# An antibody Fv against a HicA toxin, mutation by mutation

An arginine on a target helix sat in the middle of this site, flanked by a threonine, a tyrosine and a glutamate from the starting antibody. The target was a bacterial addiction module toxin of the HicA family. Every structure and outcome here was computed, with no binding measurement behind it.

Target sequence: MPRLRRLSAREILRILRVFGFSVVATRGSHAKLKRKIEGGPPQILTVPLHRELAPGTVQAIYRQALRFVSEEELRPHFYGPD

Starting Fv: VH: QVQLQESGPGLVKPSETLSLTCTVSGFSLSDSTMHWVRQAPGKGLEWLGVIYGSPFTDYNTPFTSRLTISVDTSKNQFSLKLSSVTAADTAVYYCAREAGGYFDHWGQGTLVTVSS VL: EIVLTQSPDFQSVTPKEKVTITCRASQSVYKFLHWYQQKPDQSPKLLIKHASTLQSGIPSRFSGSGSGTDFTLTINSLEAEDAATYYCQQTTPTEPTFGQGTKLEIK

This is the structural model for those sequences.
């Protein structure tokens, strides 16, 4: 079974940038990311900017991103081999 | 309407700091992802680093000790500083705007020559 | 680091010919591969994004295909203005990298 990767905020931002999300604002310890979509409303995500992220936090970010990115495309970036 | 323009000295002495500014118009830097890319004469393109409008930065690995990218949203400018330059840093330097992972707008480029 | 290797490095072509340029990645970049055109003394210009999506304002004679490690840029009927250097770029979560370039010249 693939295991959730231990990912830093920097690595998460790199992953989400691949899918077109850019940081548009920071408030406190969180980044607001936005992806513009032709013919649709902009898509918004929030990422905590802590140096280390708990696995539950990484999983929550993954679920948030699944609203906008297919699991087939997103999973290889968040999960490693068993 | 989107415009990017690089500016700065065209000649820099070895061991000194290369300093460039990209001035933008037609969009807001505070919600944009901006890049620096360079091209040595007759060579290909090399990515240097990125800055988000929230001044979060990420640098290409060989440059992490020498490169600083910063932004001044009130001036619609972001900048590059590359310390301890050598002749190998001679290149045309471009600023570029990212959309969806790709760079949809580029500045005109500015040549920086590192020479004694 | 993901290395992108383009082929050929250089090609002399005749107008109206079909031209194919390839880009091979050292590991999968999924569909996060983009193509740029750079004419002499000009900045790069985006042609194709996400392997196959034509950028607005780019002529329909340009097309892209591929996924994973093998990608192709095609110019279906070359025009004289297409003489340029072409670069592929990957933007996976690694550091963005570019291919070495393919220079097209008109015979």
């Amino acid at each position: 079974m693939p295991r959730l990767r231990r990912l830093s905020a920097r690595e998460i931002l790199r992953i989400l940038r691949v899918f077109g999300f850019s940081v548009v604002a920071t408030r406190g310890s969180h980044a607001k990311l936005k992806r513009k979509i032709e013919g649709g409303p902009p898509q918004i995500l929030t990422v905590p900017l802590h140096r280390e992220l708990a696995p539950g936090t990484v999983q929550a970010i993954y679920r948030q991103a699944l609203r906008f990115v297919s699991e087939e495309e997103l999973r290889p970036h968040f999960y490693g081999p068993d | 309407q989107v415009q990017l323009q690089e500016s700065g000295p065209g000649l820099v002495k070895p061991s000194e700091t290369l300093s460039l500014t990209c001035t933008v118009s037609g969009f807001s830097l505070s919600d944009s992802t901006m890049h620096w890319v360079r091209q040595a004469p007759g060579k290909g393109l090399e990515w240097l680093g990125v800055i988000y409008g929230s001044p979060f930065t990420d640098y290409n690995t060989p440059f992490t000790s020498r490169l600083t990218i910063s932004v001044d949203t009130s001036k619609n400018q972001f900048s590059l500083k590359l310390s301890s330059v050598t002749a190998a840093d001679t290149a045309v330097y471009y600023c570029a705007r990212e959309a969806g992972g790709y760079f949809d707008h580029w500045g005109q480029g500015t040549l920086v020559t590192v020479s004694s | 680091e993901i290395v992108l290797t383009q082929s050929p490095d250089f090609q002399s072509v005749t107008p109206k010919e079909k031209v194919t340029i390839t880009c091979r990645a050292s590991q999968s970049v999924y569909k996060f591969l983009h193509w740029y055109q750079q004419k002499p003394d000009q900045s790069p210009k985006l042609l194709i994004k996400h392997a196959s999506t034509l950028q607005s304002g780019i002529p329909s004679r340009f097309s892209g295909s591929g996924s994973g490690t093998d990608f192709t840029l095609t110019i279906n009927s070359l025009e004289a203005e297409d003489a340029a250097t072409y670069y592929c770029q990957q933007t996976t979560p690694t550091e963005p990298t570019f291919g070495q370039g393919t220079k097209l010249e008109i015979k």

HC and LC mark the antibody's heavy and light chains, each numbered sequentially. Every round was compared with the parent, the best design up to that point.

## Round 1: HC D58Q and LC F32V

HC D58 formed salt bridges with target R10 and R14, while LC F32 rested against target V18 and F19. Following these mutations, predicted binding was reduced. No reliable pose emerged, though losing a charge or shrinking a hydrophobic contact could each have mattered.

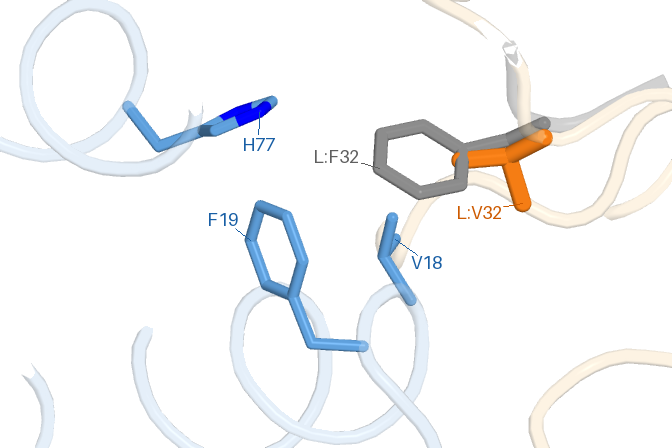
LC F32V overlaid on the parent's pose near target V18, F19 and H77, with the old side chain gray, the new orange and target residues blue. The close-ups each come from a single predicted structure, whose polar contacts are dashed; only those that persist from model to model count as bonds in the text.

## Round 2: HC Y52W and LC E95P

HC Y52 hydrogen-bonded to target R17 and lay against R17, S22 and V23. LC E95 paired with target R14. The mutations left the Fv a weaker predicted binder. Its placement was uncertain, but tryptophan lacked the hydroxyl and proline could not keep the salt bridge.

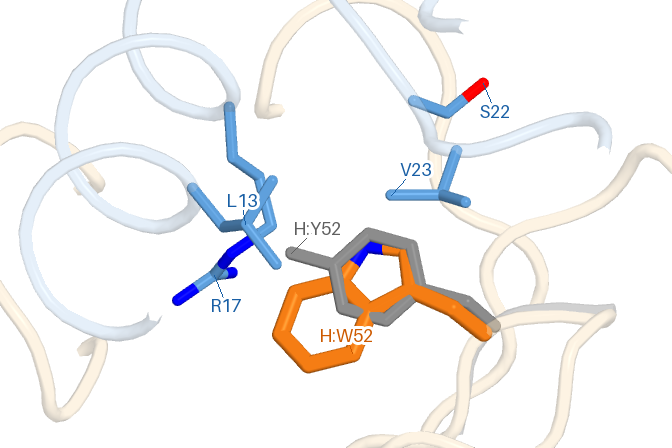
HC Y52W overlaid on the parent's pose near target L13, R17, S22 and V23.

## Round 3: HC S30T and HC Y52V

HC S30 only grazed target V24, whereas HC Y52 held target R17. Relative to the parent, this pair made a poorer binder in the model. With no dependable pose, the missing tyrosine was only a suspect.

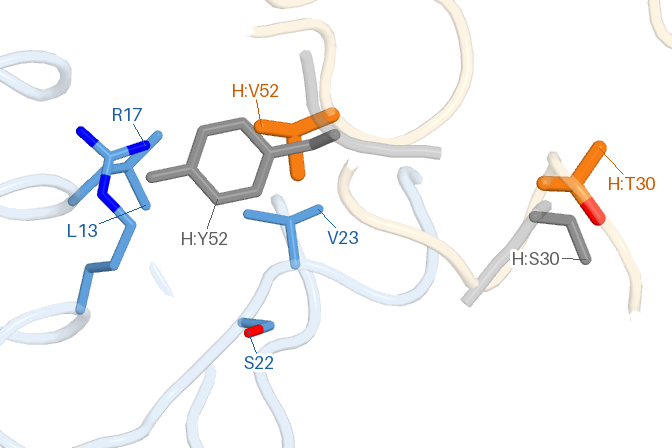
HC Y52V and HC S30T with target L13, R17, S22 and V23.

## Round 4: HC D31Y and LC T92Y

Both residues were peripheral: HC D31 brushed target S22, V24 and K34, and LC T92 brushed target V18. Basically, the two tyrosines pushed predicted binding downward. There were no trustworthy contacts to explain why.

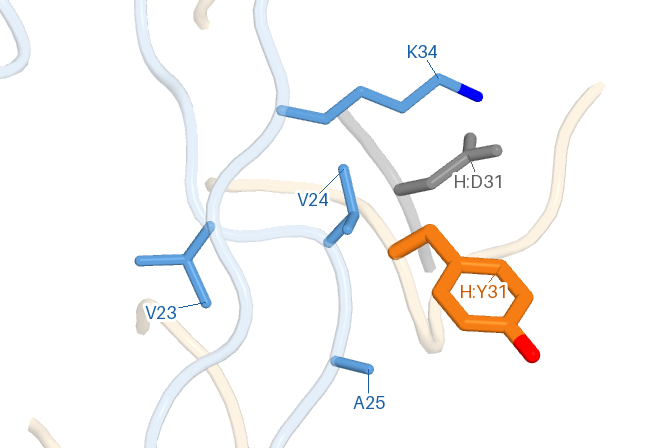
HC D31Y with target V23, V24, A25 and K34.

## Round 5: HC T33V and HC Y52E

HC T33 and HC Y52 both leaned on target R17. Under these mutations, the interface was predicted to weaken. The pose was unresolved, but a glutamate, however attractive to arginine, may have been a poor substitute for an aromatic surface.

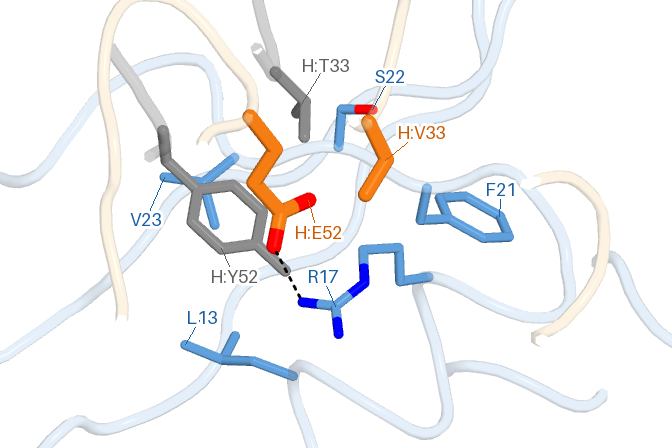
HC Y52E and HC T33V with target L13, R17, F21, S22 and V23.

## Round 6: HC D58S and HC Y59D

HC D58 bridged target R10 and R14, which HC Y59 scarcely reached. The computed verdict was probable impairment. No firm pose resulted; perhaps an aspartate moved one position along could not restore the salt bridges.

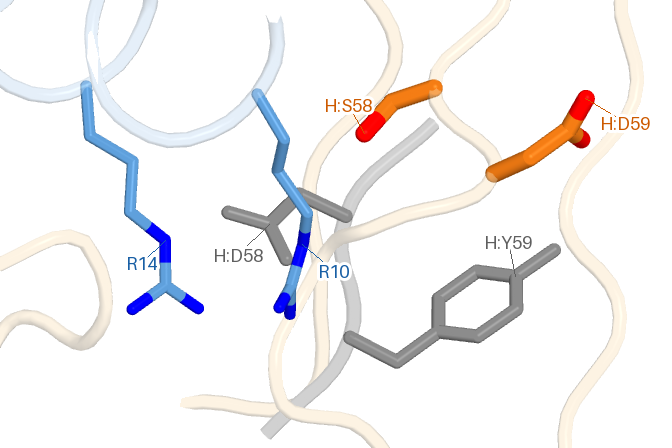
HC D58S and HC Y59D overlaid on the parent's pose near target R10 and R14.

## Round 7: HC T33M and LC P93K

HC T33 touched target R17, and LC P93 nestled among target R14, I15, V18 and H77. Following the mutations, modelled binding was reduced, so the starting design remained the parent. The geometry was uncertain, but lysine may have been repelled by target R14, or methionine may have crowded R17.

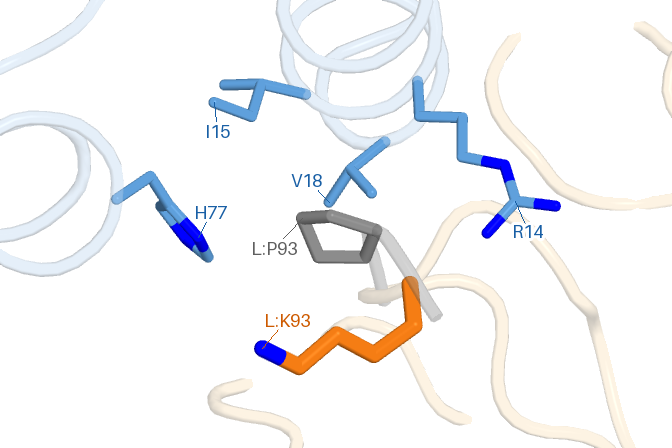
LC P93K overlaid on the parent's pose near target R14, I15, V18 and H77.

## Round 8: HC D31F and HC F103W

HC D31 skimmed target S22, V24 and K34, while HC F103 had no lasting target contact. These mutations left the Fv a far stronger predicted binder, and both were carried forward.

HC F31 packed against target V24 and made a backbone hydrogen bond to S22. HC Y52 traded its packing on target S22 and V23 for contact with L13 and a backbone-to-backbone bond with V23, which HC F56 also reached. A hydrophobic ring plausibly suited this strand, although HC W103, still without steady contact, could have helped indirectly. Tyrosine at HC 31 had lost with a different partner mutation, so a ring alone was no guarantee.

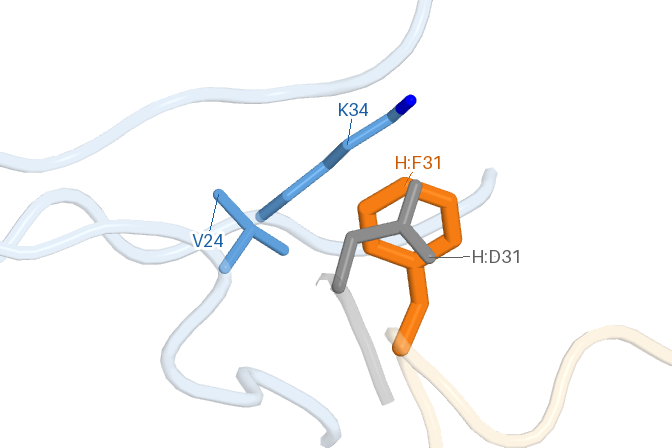
HC D31F with target V24 and K34.

## Round 9: LC T92V and LC P93Y

LC T92 lay at the fringe of target V18, beside LC P93 and its contacts with target R14, I15, V18 and H77. Relative to the new parent, the mutations made a far poorer predicted binder. No convincing pose was found; tyrosine probably lacked proline's compact fit and its restraint on the loop.

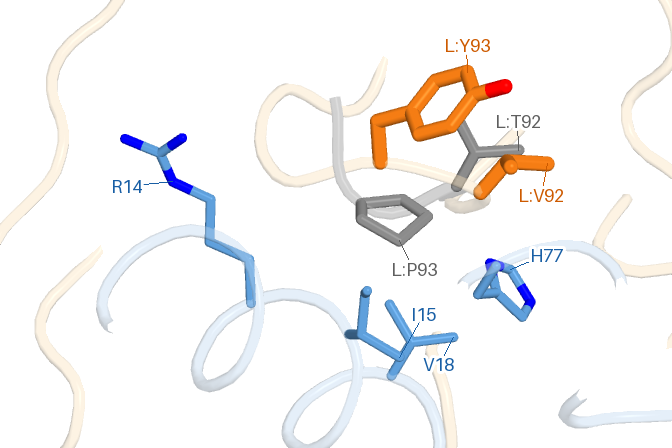
LC P93Y and LC T92V overlaid on the parent's pose near target R14, I15, V18 and H77.

## Round 10: HC S32G and HC G100P

HC S32 lightly touched target S22, as HC G100 did target V18, F19 and G20. Basically, predicted binding went nowhere, and the parent stayed. HC P100 settled against target F19 and G20, but HC E98 stopped packing against target R17, possibly cancelling the gain.

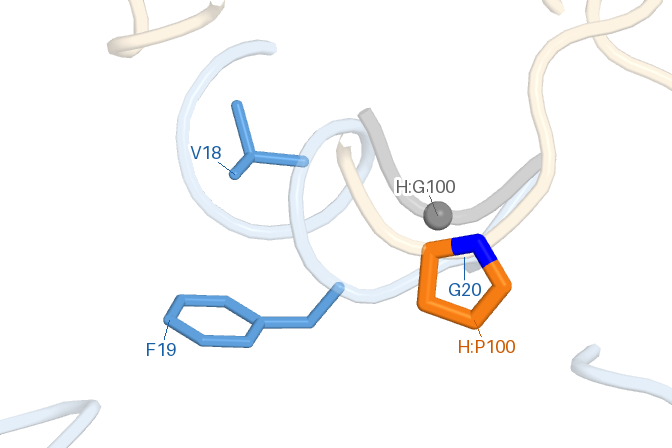
HC G100P with target V18, F19 and G20.

## Round 11: HC E98Q and HC G100Y

In the third heavy-chain loop, HC E98 lay against target R17 in a salt bridge, while HC G100 offered little contact. Under these mutations, the modelled interface became stronger, and this variant became the parent.

HC Q98 hydrogen-bonded to the backbone of target R17, and HC Y100 reached target R35. HC V50 also met target R17, and HC S32 gained a backbone hydrogen bond to target S22. The broader contact apparently outweighed the lost salt bridge, though neither mutation was tested alone.

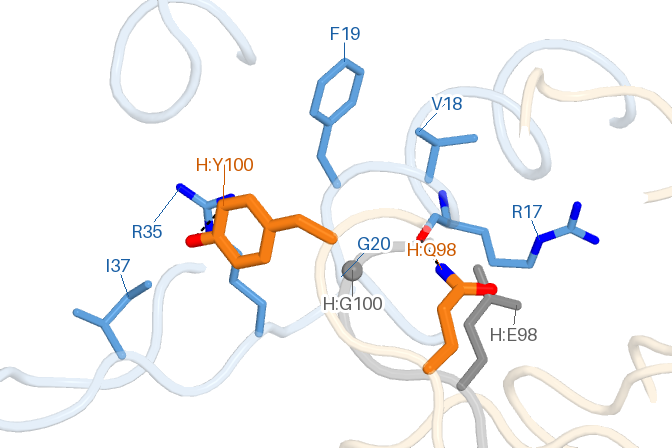
HC G100Y and HC E98Q with target R17, G20, R35 and I37.

## Round 12: HC F31L and LC T94H

In this parent, HC F31 lay against target K34 and P42, and LC T94 hardly reached target R17. The prediction was a probable wash, and neither mutation was kept. HC L31 retained target K34 and made a backbone hydrogen bond to S22, while LC H94 stayed marginal. Leucine seemed an adequate hydrophobic substitute here.

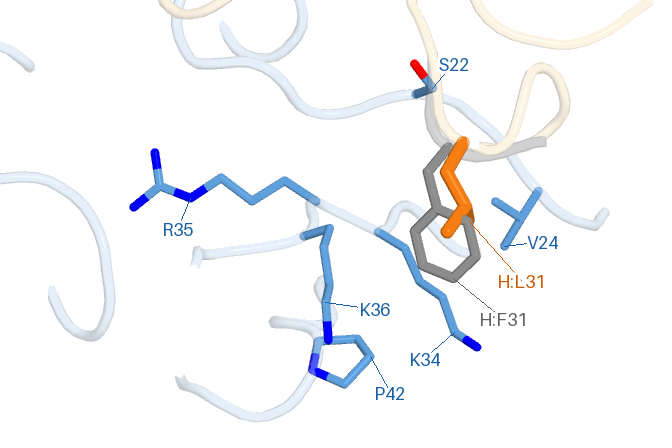
HC F31L with target S22, V24, K34 and P42.

## Round 13: HC S32Y and LC F32H

HC S32 made a backbone hydrogen bond to target S22, and LC F32 now contacted target F19 and H77. Following the mutations, predicted binding was enhanced, and both passed into the parent.

LC H32 packed against target V18 and F19 and hydrogen-bonded to H77, whereas HC Y32 merely brushed target S22 and K36. Histidine's combination of a flat ring and polar nitrogens was a plausible cause, but the result belonged to the pair.

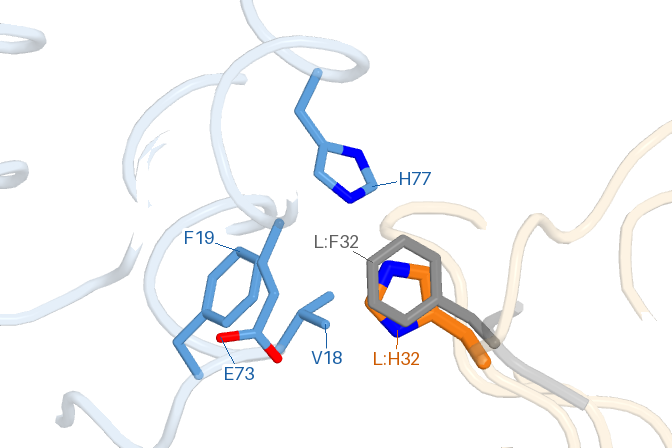
LC F32H with target V18, F19, E73 and H77.

## Round 14: HC T57D and LC P93W

HC T57 made a backbone hydrogen bond to target R10, and LC P93 still sat among target R14, I15, V18 and H77. The mutations left the Fv a far weaker predicted binder. It could not be placed with confidence, but as in earlier rounds, a larger residue may not have fitted where proline had.

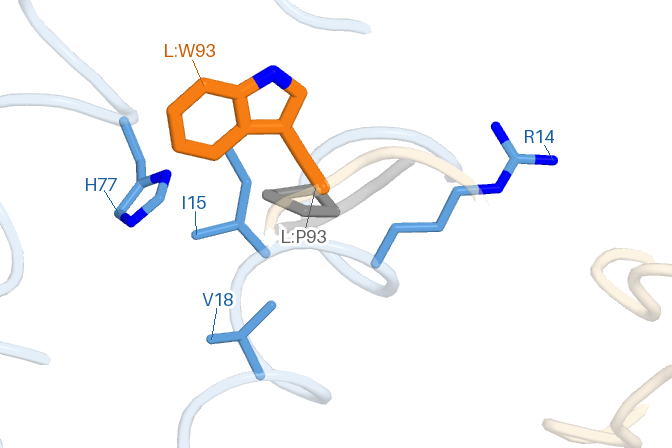
LC P93W overlaid on the parent's pose near target R14, I15, V18 and H77.

## Round 15: HC F56L and LC T92Y

HC F56 spanned target R10, L13, V23 and L49, while LC T92 grazed target V18. Relative to the parent, this pair made a far poorer binder by prediction.

HC L56 touched target V23, T26 and L49 but let go of R10 and L13, and LC Y92 met target H77. Hydrogen bonds disappeared between HC Y52 and target R10, HC G101 and target V18, and LC H32 and target H77. Leucine may have been too small, or tyrosine may have disturbed its neighbours.

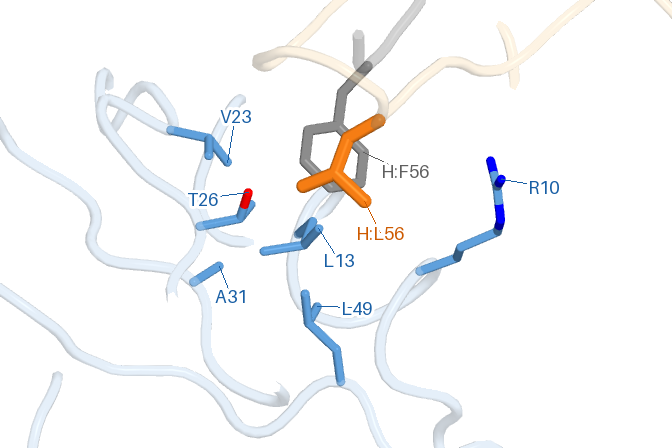
HC F56L with target R10, L13, V23, T26 and L49.

## Round 16: HC F31L and HC G53T

HC F31 rested on target K34, K36 and P42, and HC G53 just reached target V23. Basically, these mutations pushed predicted binding sharply downward.

HC L31 shifted to target V24, and HC T53 pressed against target V23 and T26. HC Y52 lost its hydrogen bonds to target R10 and V23, and HC V50 lost target R17. Since HC F31L had been tolerated in an earlier background, crowding by threonine was the likelier cause.

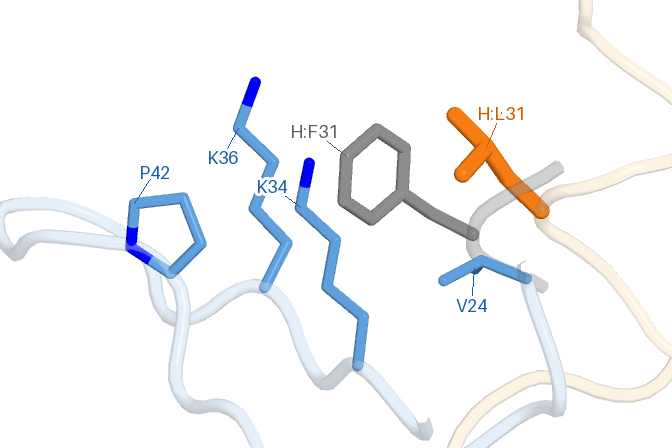
HC F31L with target V24, K34, K36 and P42.

## What this target wanted

The best design came from round 13 and was predicted to bind far better than the start, with a confidently modelled interface. It carried HC D31F, S32Y, E98Q, G100Y and F103W, together with LC F32H.

Final Fv: VH: QVQLQESGPGLVKPSETLSLTCTVSGFSLSFYTMHWVRQAPGKGLEWLGVIYGSPFTDYNTPFTSRLTISVDTSKNQFSLKLSSVTAADTAVYYCARQAYGYWDHWGQGTLVTVSS VL: EIVLTQSPDFQSVTPKEKVTITCRASQSVYKHLHWYQQKPDQSPKLLIKHASTLQSGIPSRFSGSGSGTDFTLTINSLEAEDAATYYCQQTTPTEPTFGQGTKLEIK

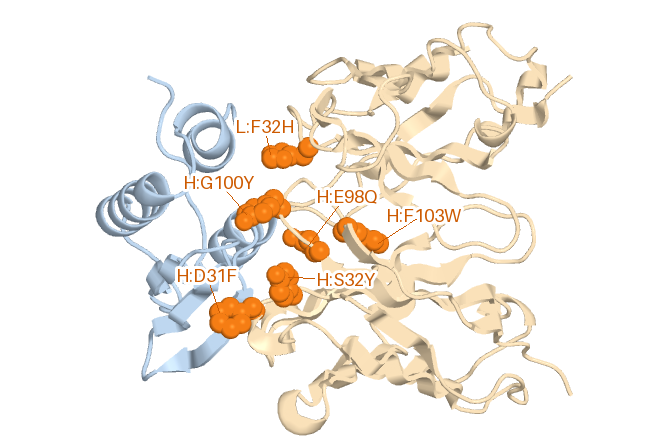
The final complex, with the target pale blue, the binder pale orange and side chains that differ from the start as orange spheres.

The predictions favored an acid and aromatic rings against the target's arginine-rich helix. HC D58 paired with target R10, R14 and R17, while HC Y52 and HC F56 covered target L13 and linked the helix to the strand at V23. HC T33, V50 and Q98 surrounded target R17, and compact LC P93 fitted beside target I15 and V18.

At the edges, they favored a hydrophobic residue at HC 31 near target K34, tyrosine at HC 100 against target R35, and histidine at LC 32 bonding to target H77.

They disfavored every variant that replaced HC Y52, HC D58 or LC P93, along with those that shrank HC F56, enlarged HC G53 or put tyrosine at LC 92. Because mutations always came in pairs, each preference at a single position remained an inference.